The binder covers a strand near the C-terminus of a PepSY domain-containing protein from Halobacteria, along with part of a neighboring helix. It is a nanobody, numbered here sequentially along its chain. All structures and binding effects come from modelling, and none is an experimental result.

Target: MVDVPDEETAAEIAERYAEAECTGQFGTVTDVGKQDAEWVVAFETHTFSETYTHRVRITERVGNVIAHERSSRFE

Starting nanobody: EVQLVESGGGLVQPGGSLRLSCTASGMSSDIEKIGWYRQAPGNQRELAATIYDDSKTKYADSVKGRFTISRDKNTVYLQMNSLKPEDTAVYYCHLEFVREGSIYFLYWGQGTQVTVSS

This is the structural model for those sequences.
């Protein structure tokens, strides 16, 4: 019994996280995968001048974002 | 693998004190900042306190003078004094480091509940 049973739920959690914690406007989900008991969602956010790439790891059981990798703004 | 181990939460009366700790391990480079965010029911997660690699600190206005963050290597402590009901929240350890000069790694703990209630 898990709170994140599928890709759609993982993507929704990533979007909520991005709206709360990331610079820019949520753009598109570029990949959703699962390894062990964690989802990995890749997505982009956009400002007028920059695109940021993100990967978040989300626990399957409770839906916590536990790790977040993002590109540098100046990269 | 990066791991954050949090402890120290609980139930306390108004005016009381608690001390949170968070130990980070498994980083591939030096910690840039480590600290605590909190989330009360119905609110967005907000910064409470953080300490940077140069030992500068940053506090939310609502906790200044009552909370003190300190760091010993990869363990960060949050001393919370004069606690108020509005400090009730889940407190999340937060870690950031940078690798290859441009890729940011941000980690969140599982959270520890702090409840301030008579």
């Amino acid at each position: 019994m898990v709170d994140v049973p599928d890709e759609e739920t993982a993507a929704e959690i990533a979007e909520r996280y991005a709206e709360a914690e990331c610079t820019g406007q949520f753009g598109t989900v570029t990949d959703v995968g699962k390894q062990d008991a964690e989802w990995v969602v890749a997505f982009e956010t956009h400002t007028f001048s920059e695109t940021y790439t993100h990967r978040v790891r989300i626990t399957e059981r409770v839906g916590n974002v536990i790790a977040h990798e993002r590109s540098s703004r100046f990269e | 693998e990066v791991q954050l181990v949090e402890s120290g939460g609980g139930l306390v009366q108004p005016g009381g004190s608690l001390r949170l700790s968070c130990t980070a391990s498994g980083m591939s480079s030096d910690i840039e900042k480590i600290g605590w965010y909190r989330q009360a029911p119905g609110n967005q997660r907000e910064l409470a306190a953080t300490i940077y690699d140069d030992s500068k600190t940053k506090y939310a206005d609502s906790v200044k003078g009552r909370f003190t963050i300190s760091r010993d290597k990869n363990t960060v402590y949050l001393q919370m004094n004069s606690l108020k009901p509005e400090d009730t929240a889940v407190y999340y350890c937060h870690l950031e480091f940078v690798r290859e000069g441009s890729i940011y790694f941000l980690y969140w703990g599982q959270g520890t509940q702090v409840t301030v209630s008579s």

The nanobody's CDR3 runs alongside the target strand, with backbone hydrogen bonds from binder S102, Y104 and L106 to target S72, R70 and H68. Framework W108 adds another to target I66, hydrogen-bonds to Y17, and packs against Y17, E21 and V65. This design is the initial baseline.

## Mutant 1: Y107->G

Binder Y107, in CDR3, rests against target A67. With glycine there, predicted affinity is much lower. No reliable binding pose emerges, probably because glycine both removes the packing and loosens the backbone.

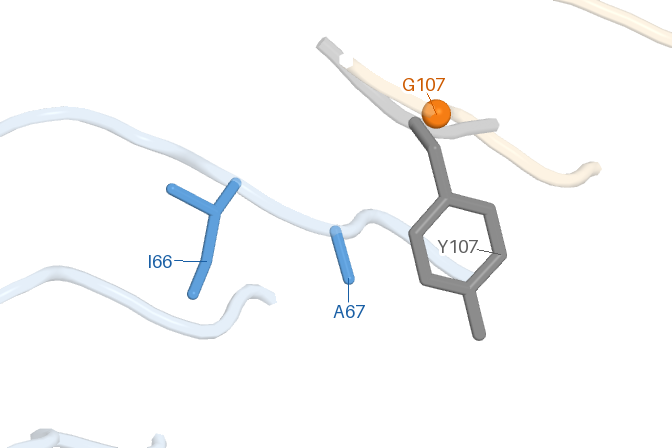
Y107->G near target I66 and A67, with the old side chain gray, the replacement orange and target residues blue. Only one of the repeated predictions is pictured each time, with dashes for its possible hydrogen bonds; some don't hold up in repeat predictions, and the text doesn't count them.

## Mutant 2: L106->H

CDR3 residue L106 pairs with the backbone of target H68 and packs against that residue. Histidine is predicted to bind far worse. The model cannot place the binder confidently; a polar ring may be a poor neighbor for target H68 and R70.

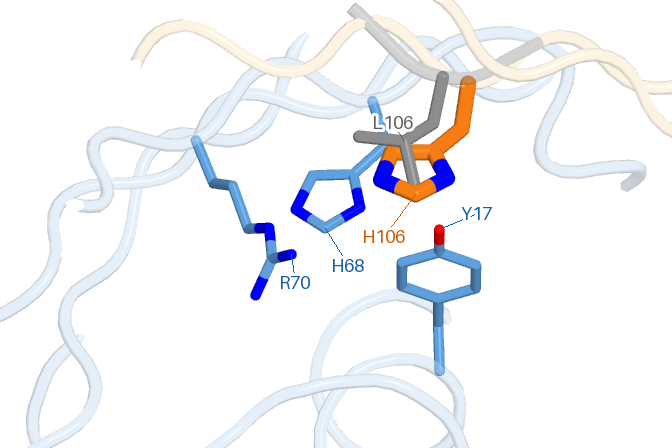
L106->H with target Y17, H68 and R70.

## Mutant 3: S102->R

In CDR3, S102 makes a backbone hydrogen bond to target S72. Arginine leaves predicted affinity about the same. It loses that bond and only grazes target R70 and S71, while binder W108 trades packing on Y17 and E21 for I66. The S72 bond seems dispensable.

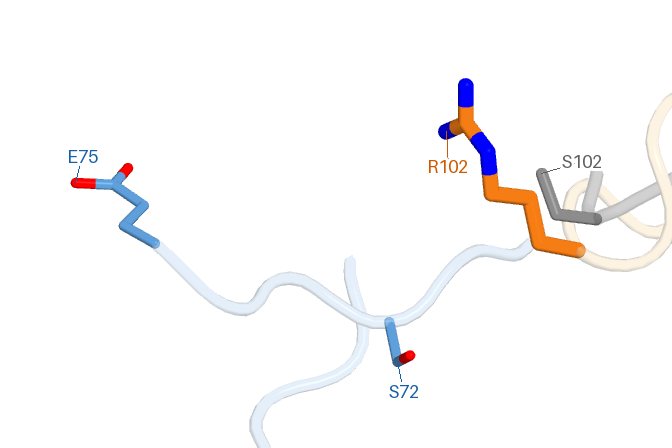
S102->R with target S72 and E75.

## Mutant 4: Y107->M

Methionine puts a flexible chain where the binder's tyrosine meets target A67. This mutant comes out behind in the prediction, though less severely than glycine. Its pose is uncertain, but hydrophobic bulk may partly stand in for the ring.

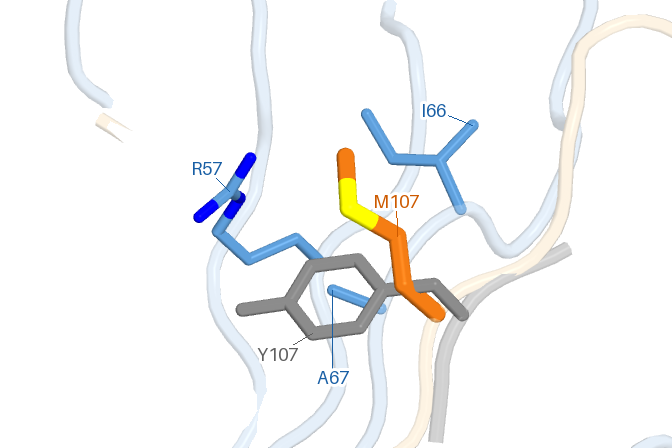
Y107->M with target R57, I66 and A67.

## Mutant 5: F105->G

Binder F105, in CDR3, lies against target E69. Glycine is expected to hurt badly. There is no dependable pose, and the likely costs are lost packing and extra flexibility between two backbone-paired residues.

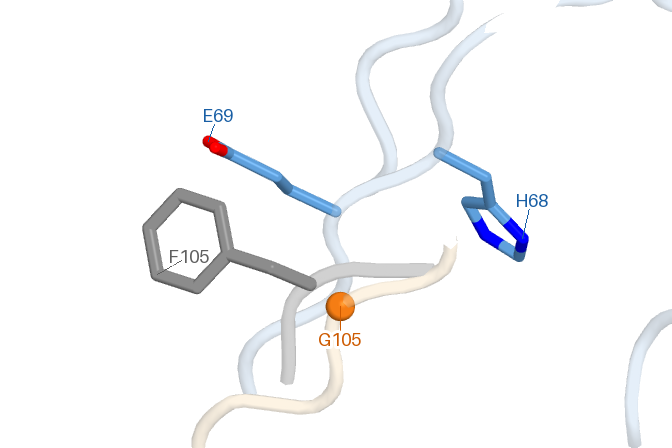
F105->G with target H68 and E69.

## Mutant 6: Y104->P

CDR3 residue Y104 hydrogen-bonds to the backbone of target R70 and packs against R70 and S72. Predicted affinity is far lower with proline, and the binder finds no convincing placement. Proline lacks a backbone NH and fits strands poorly, so it probably disrupts the pairing as well as removing the aromatic ring.

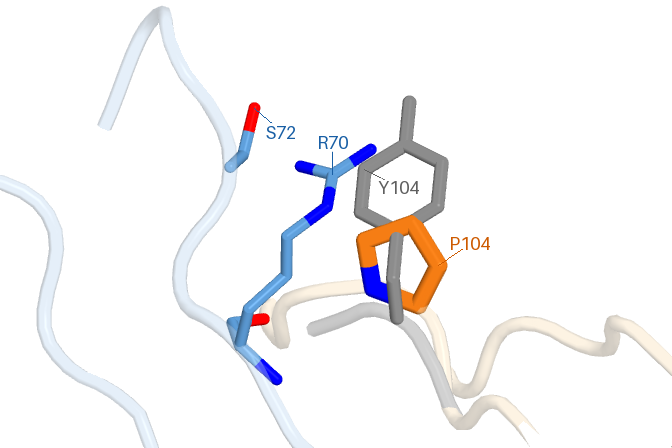
Y104->P laid onto the earlier design's pose, with target R70 and S72.

## Mutant 7: Y107->T

Threonine, small and comfortable in strands, replaces the tyrosine over target A67. It is predicted to bind much worse, with no trustworthy pose. Favoring a strand conformation apparently does not make up for the missing ring.

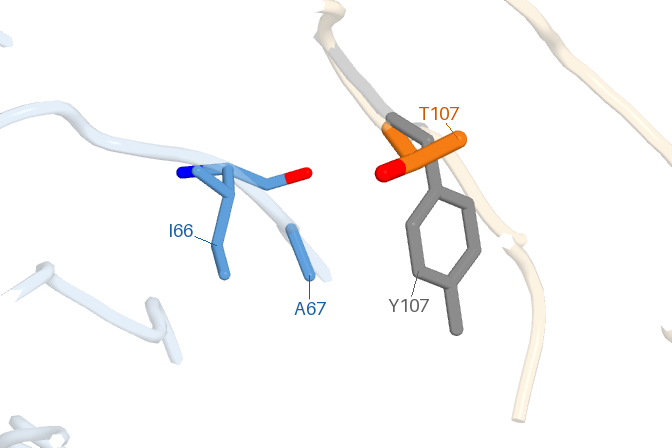
Y107->T laid onto the earlier design's pose, with target I66 and A67.

## Mutant 8: Y107->V

Valine offers target A67 a compact, nonpolar partner in place of the binder's tyrosine. It comes out far behind in the prediction. The binding mode is unresolved, and threonine's hydroxyl now looks unlikely to have been the main problem.

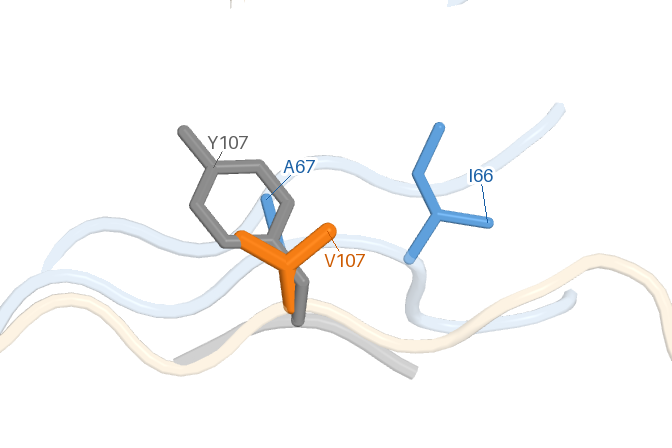
Y107->V with target I66 and A67.

## Mutant 9: D30->N

D30 sits in the binder's CDR1 and has no persistent contact with the target. Predicted affinity is essentially unchanged with asparagine. It makes no steady contact either, which probably explains why the lost charge matters little.

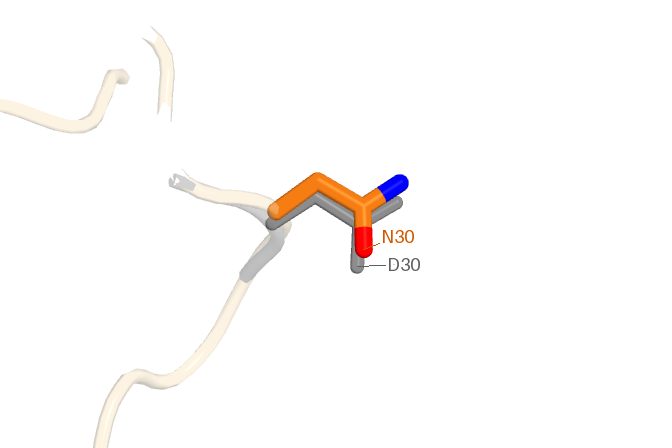
D30->N, with no target residue close enough to be drawn.

## Mutant 10: Y107->A

Alanine trims the binder side chain on target A67 to a methyl group. The expected effect is a large loss, and no firm pose is found. Since alanine is less flexible than glycine, the missing side chain looks like the shared cause.

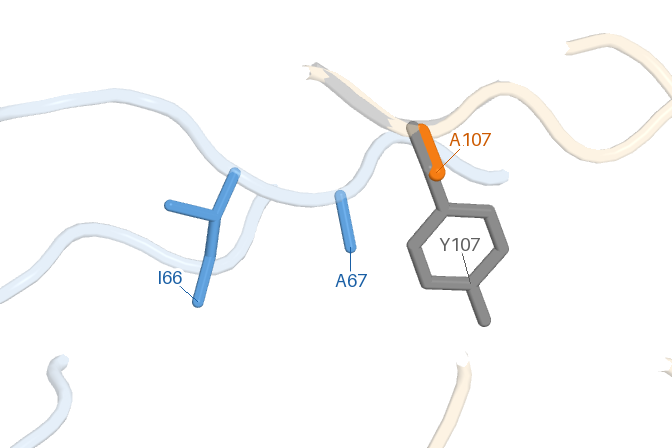
Y107->A laid onto the earlier design's pose, with target I66 and A67.

## Mutant 11: Y107->H

Histidine keeps an aromatic ring where Y107 touches target A67. The mutant is predicted to bind far worse. Its contacts cannot be read reliably, but this ring may be too small or too polar to substitute.

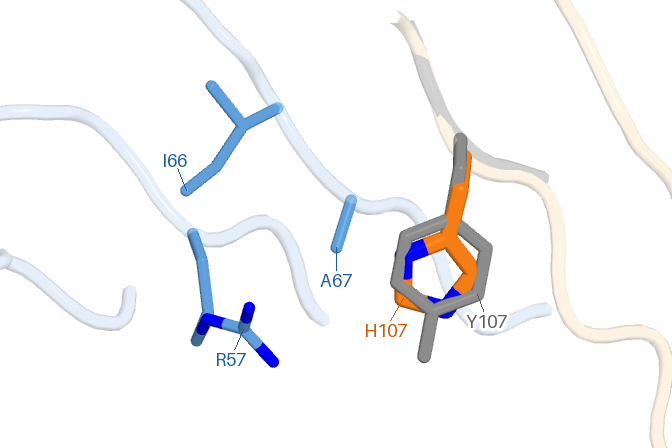
Y107->H with target R57, I66 and A67.

## Mutant 12: Y107->I

Isoleucine swaps the tyrosine against target A67 for a branched hydrocarbon. Predicted affinity is much lower, and the pose is again doubtful. Given methionine's milder loss, reach and shape may matter more than hydrophobicity alone.

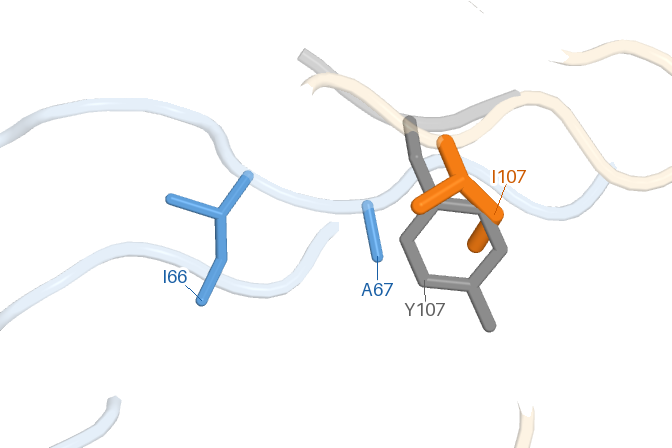
Y107->I with target I66 and A67.

## Mutant 13: S102->E

Glutamate replaces the binder serine that pairs with target S72. It comes out ahead in the prediction and becomes the baseline. Like arginine, it gives up the S72 bond and just brushes R70 and S71, so contacts do not explain the gain. Negative charge near target R70 might help, but no salt bridge is seen.

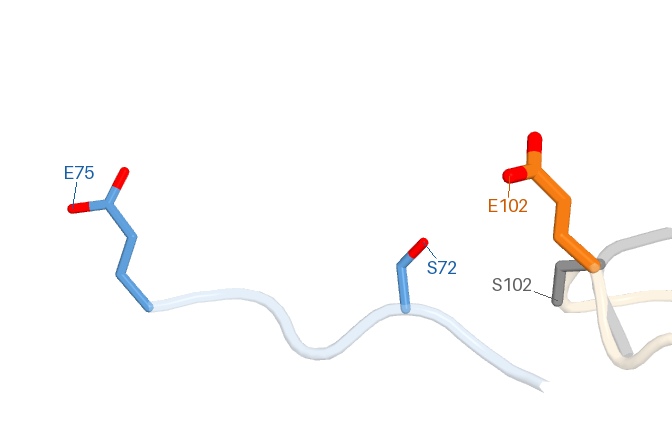
S102->E with target S72 and E75.

## Mutant 14: L106->T

With E102 in place, threonine replaces the leucine that pairs with and packs against target H68. The prediction is about level, so leucine stays. T106 keeps the backbone bond but loses the packing. Leucine's packing may add little, or threonine's strand preference may offset its loss; polarity alone is unlikely to explain the histidine result.

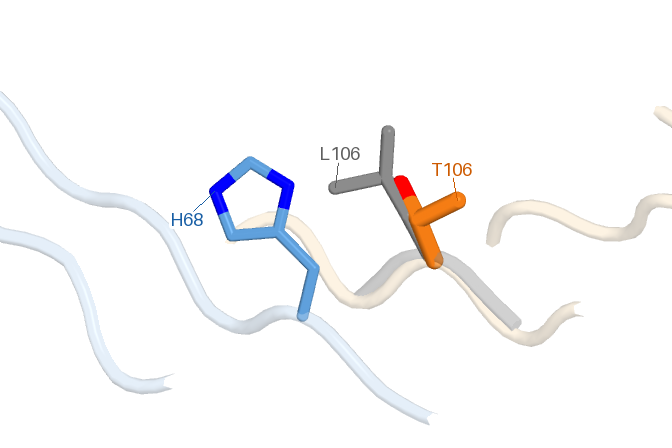
L106->T with target H68.

## Mutant 15: F105->M

Methionine takes over from the binder phenylalanine lying on target E69. It is predicted to bind better and joins E102 in the baseline. M105 packs against the same residue, so the cause is unclear. A flexible chain may fit along the glutamate more easily than a ring, while supplying the bulk glycine lacked.

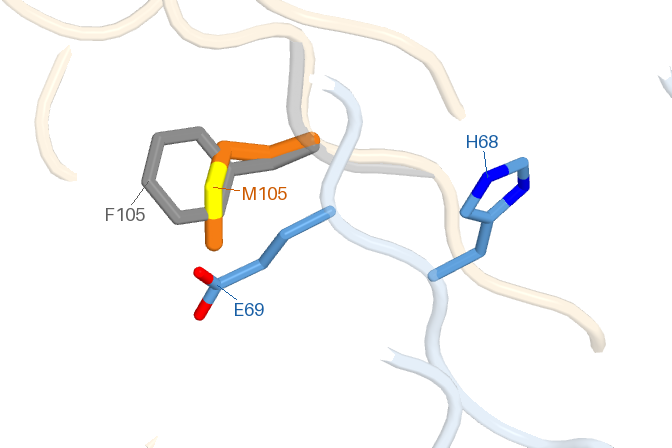
F105->M with target H68 and E69.

## Mutant 16: L106->F

Phenylalanine enlarges the binder side chain at target H68, where leucine both pairs and packs. The replacement is expected to help and is carried forward. F106 retains both interactions and also packs against target R70. A broad nonpolar ring plausibly spans these two residues better than leucine or threonine, without histidine's polar nitrogens.

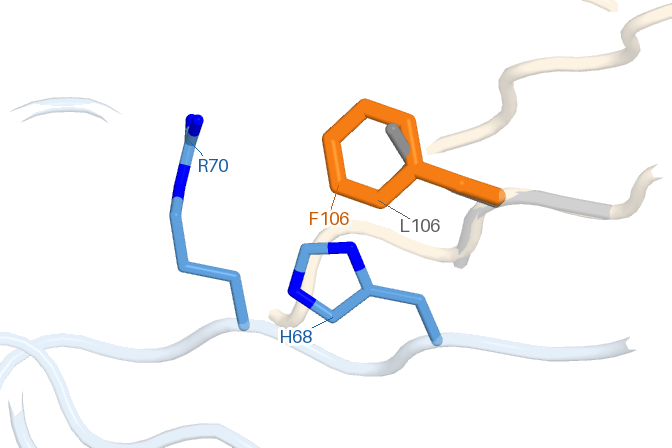
L106->F with target H68 and R70.

## Mutant 17: Y107->N

In the baseline carrying E102, M105 and F106, asparagine replaces the tyrosine on target A67. Predicted affinity is far lower, with no credible pose, so tyrosine stays. A short polar side chain presumably cannot supply the packing, even with the improved neighbors.

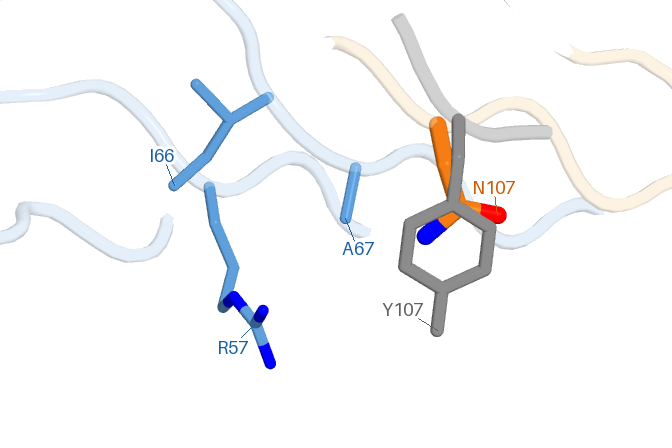
Y107->N with target R57, I66 and A67.

## What this target wants from a binder

The best design carries S102->E + F105->M + L106->F. It is predicted to bind far better than the starting nanobody, and its modelled interface is confident.

Final nanobody: EVQLVESGGGLVQPGGSLRLSCTASGMSSDIEKIGWYRQAPGNQRELAATIYDDSKTKYADSVKGRFTISRDKNTVYLQMNSLKPEDTAVYYCHLEFVREGEIYMFYWGQGTQVTVSS

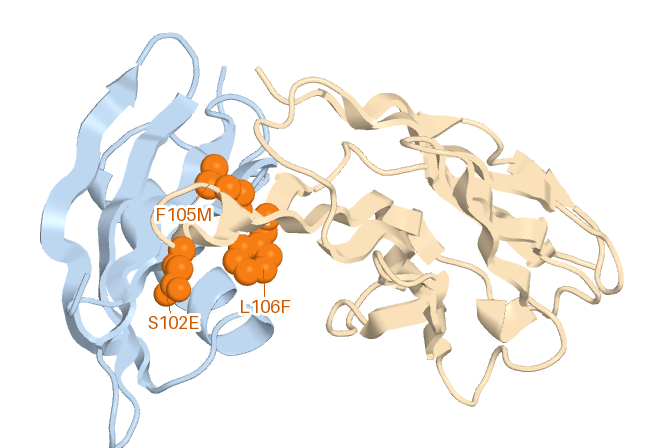
The final complex, target pale blue and binder pale orange, with side chains that differ from the start as orange spheres.

The predictions favor an extended binder strand, with Y104, F106 and W108 hydrogen-bonded to the backbone of target R70, H68 and I66. At the helix, binder W108 retains its contacts with Y17 and E21, and framework R45 forms a salt bridge with E21 in the final model. Neither binder residue was varied, so their contributions are untested.

For side chains, the predictions favor tyrosine at binder 107 over target A67, where every replacement tried fares worse. They prefer methionine at 105 against E69 and phenylalanine at 106 across H68 and R70. Tyrosine at 104 packs on R70, though only proline was compared with it. Glutamate is preferred at 102, for reasons the contacts leave open. The changes to avoid, on these predictions, are glycine or proline within the paired strand, histidine at 106, and giving up Y107.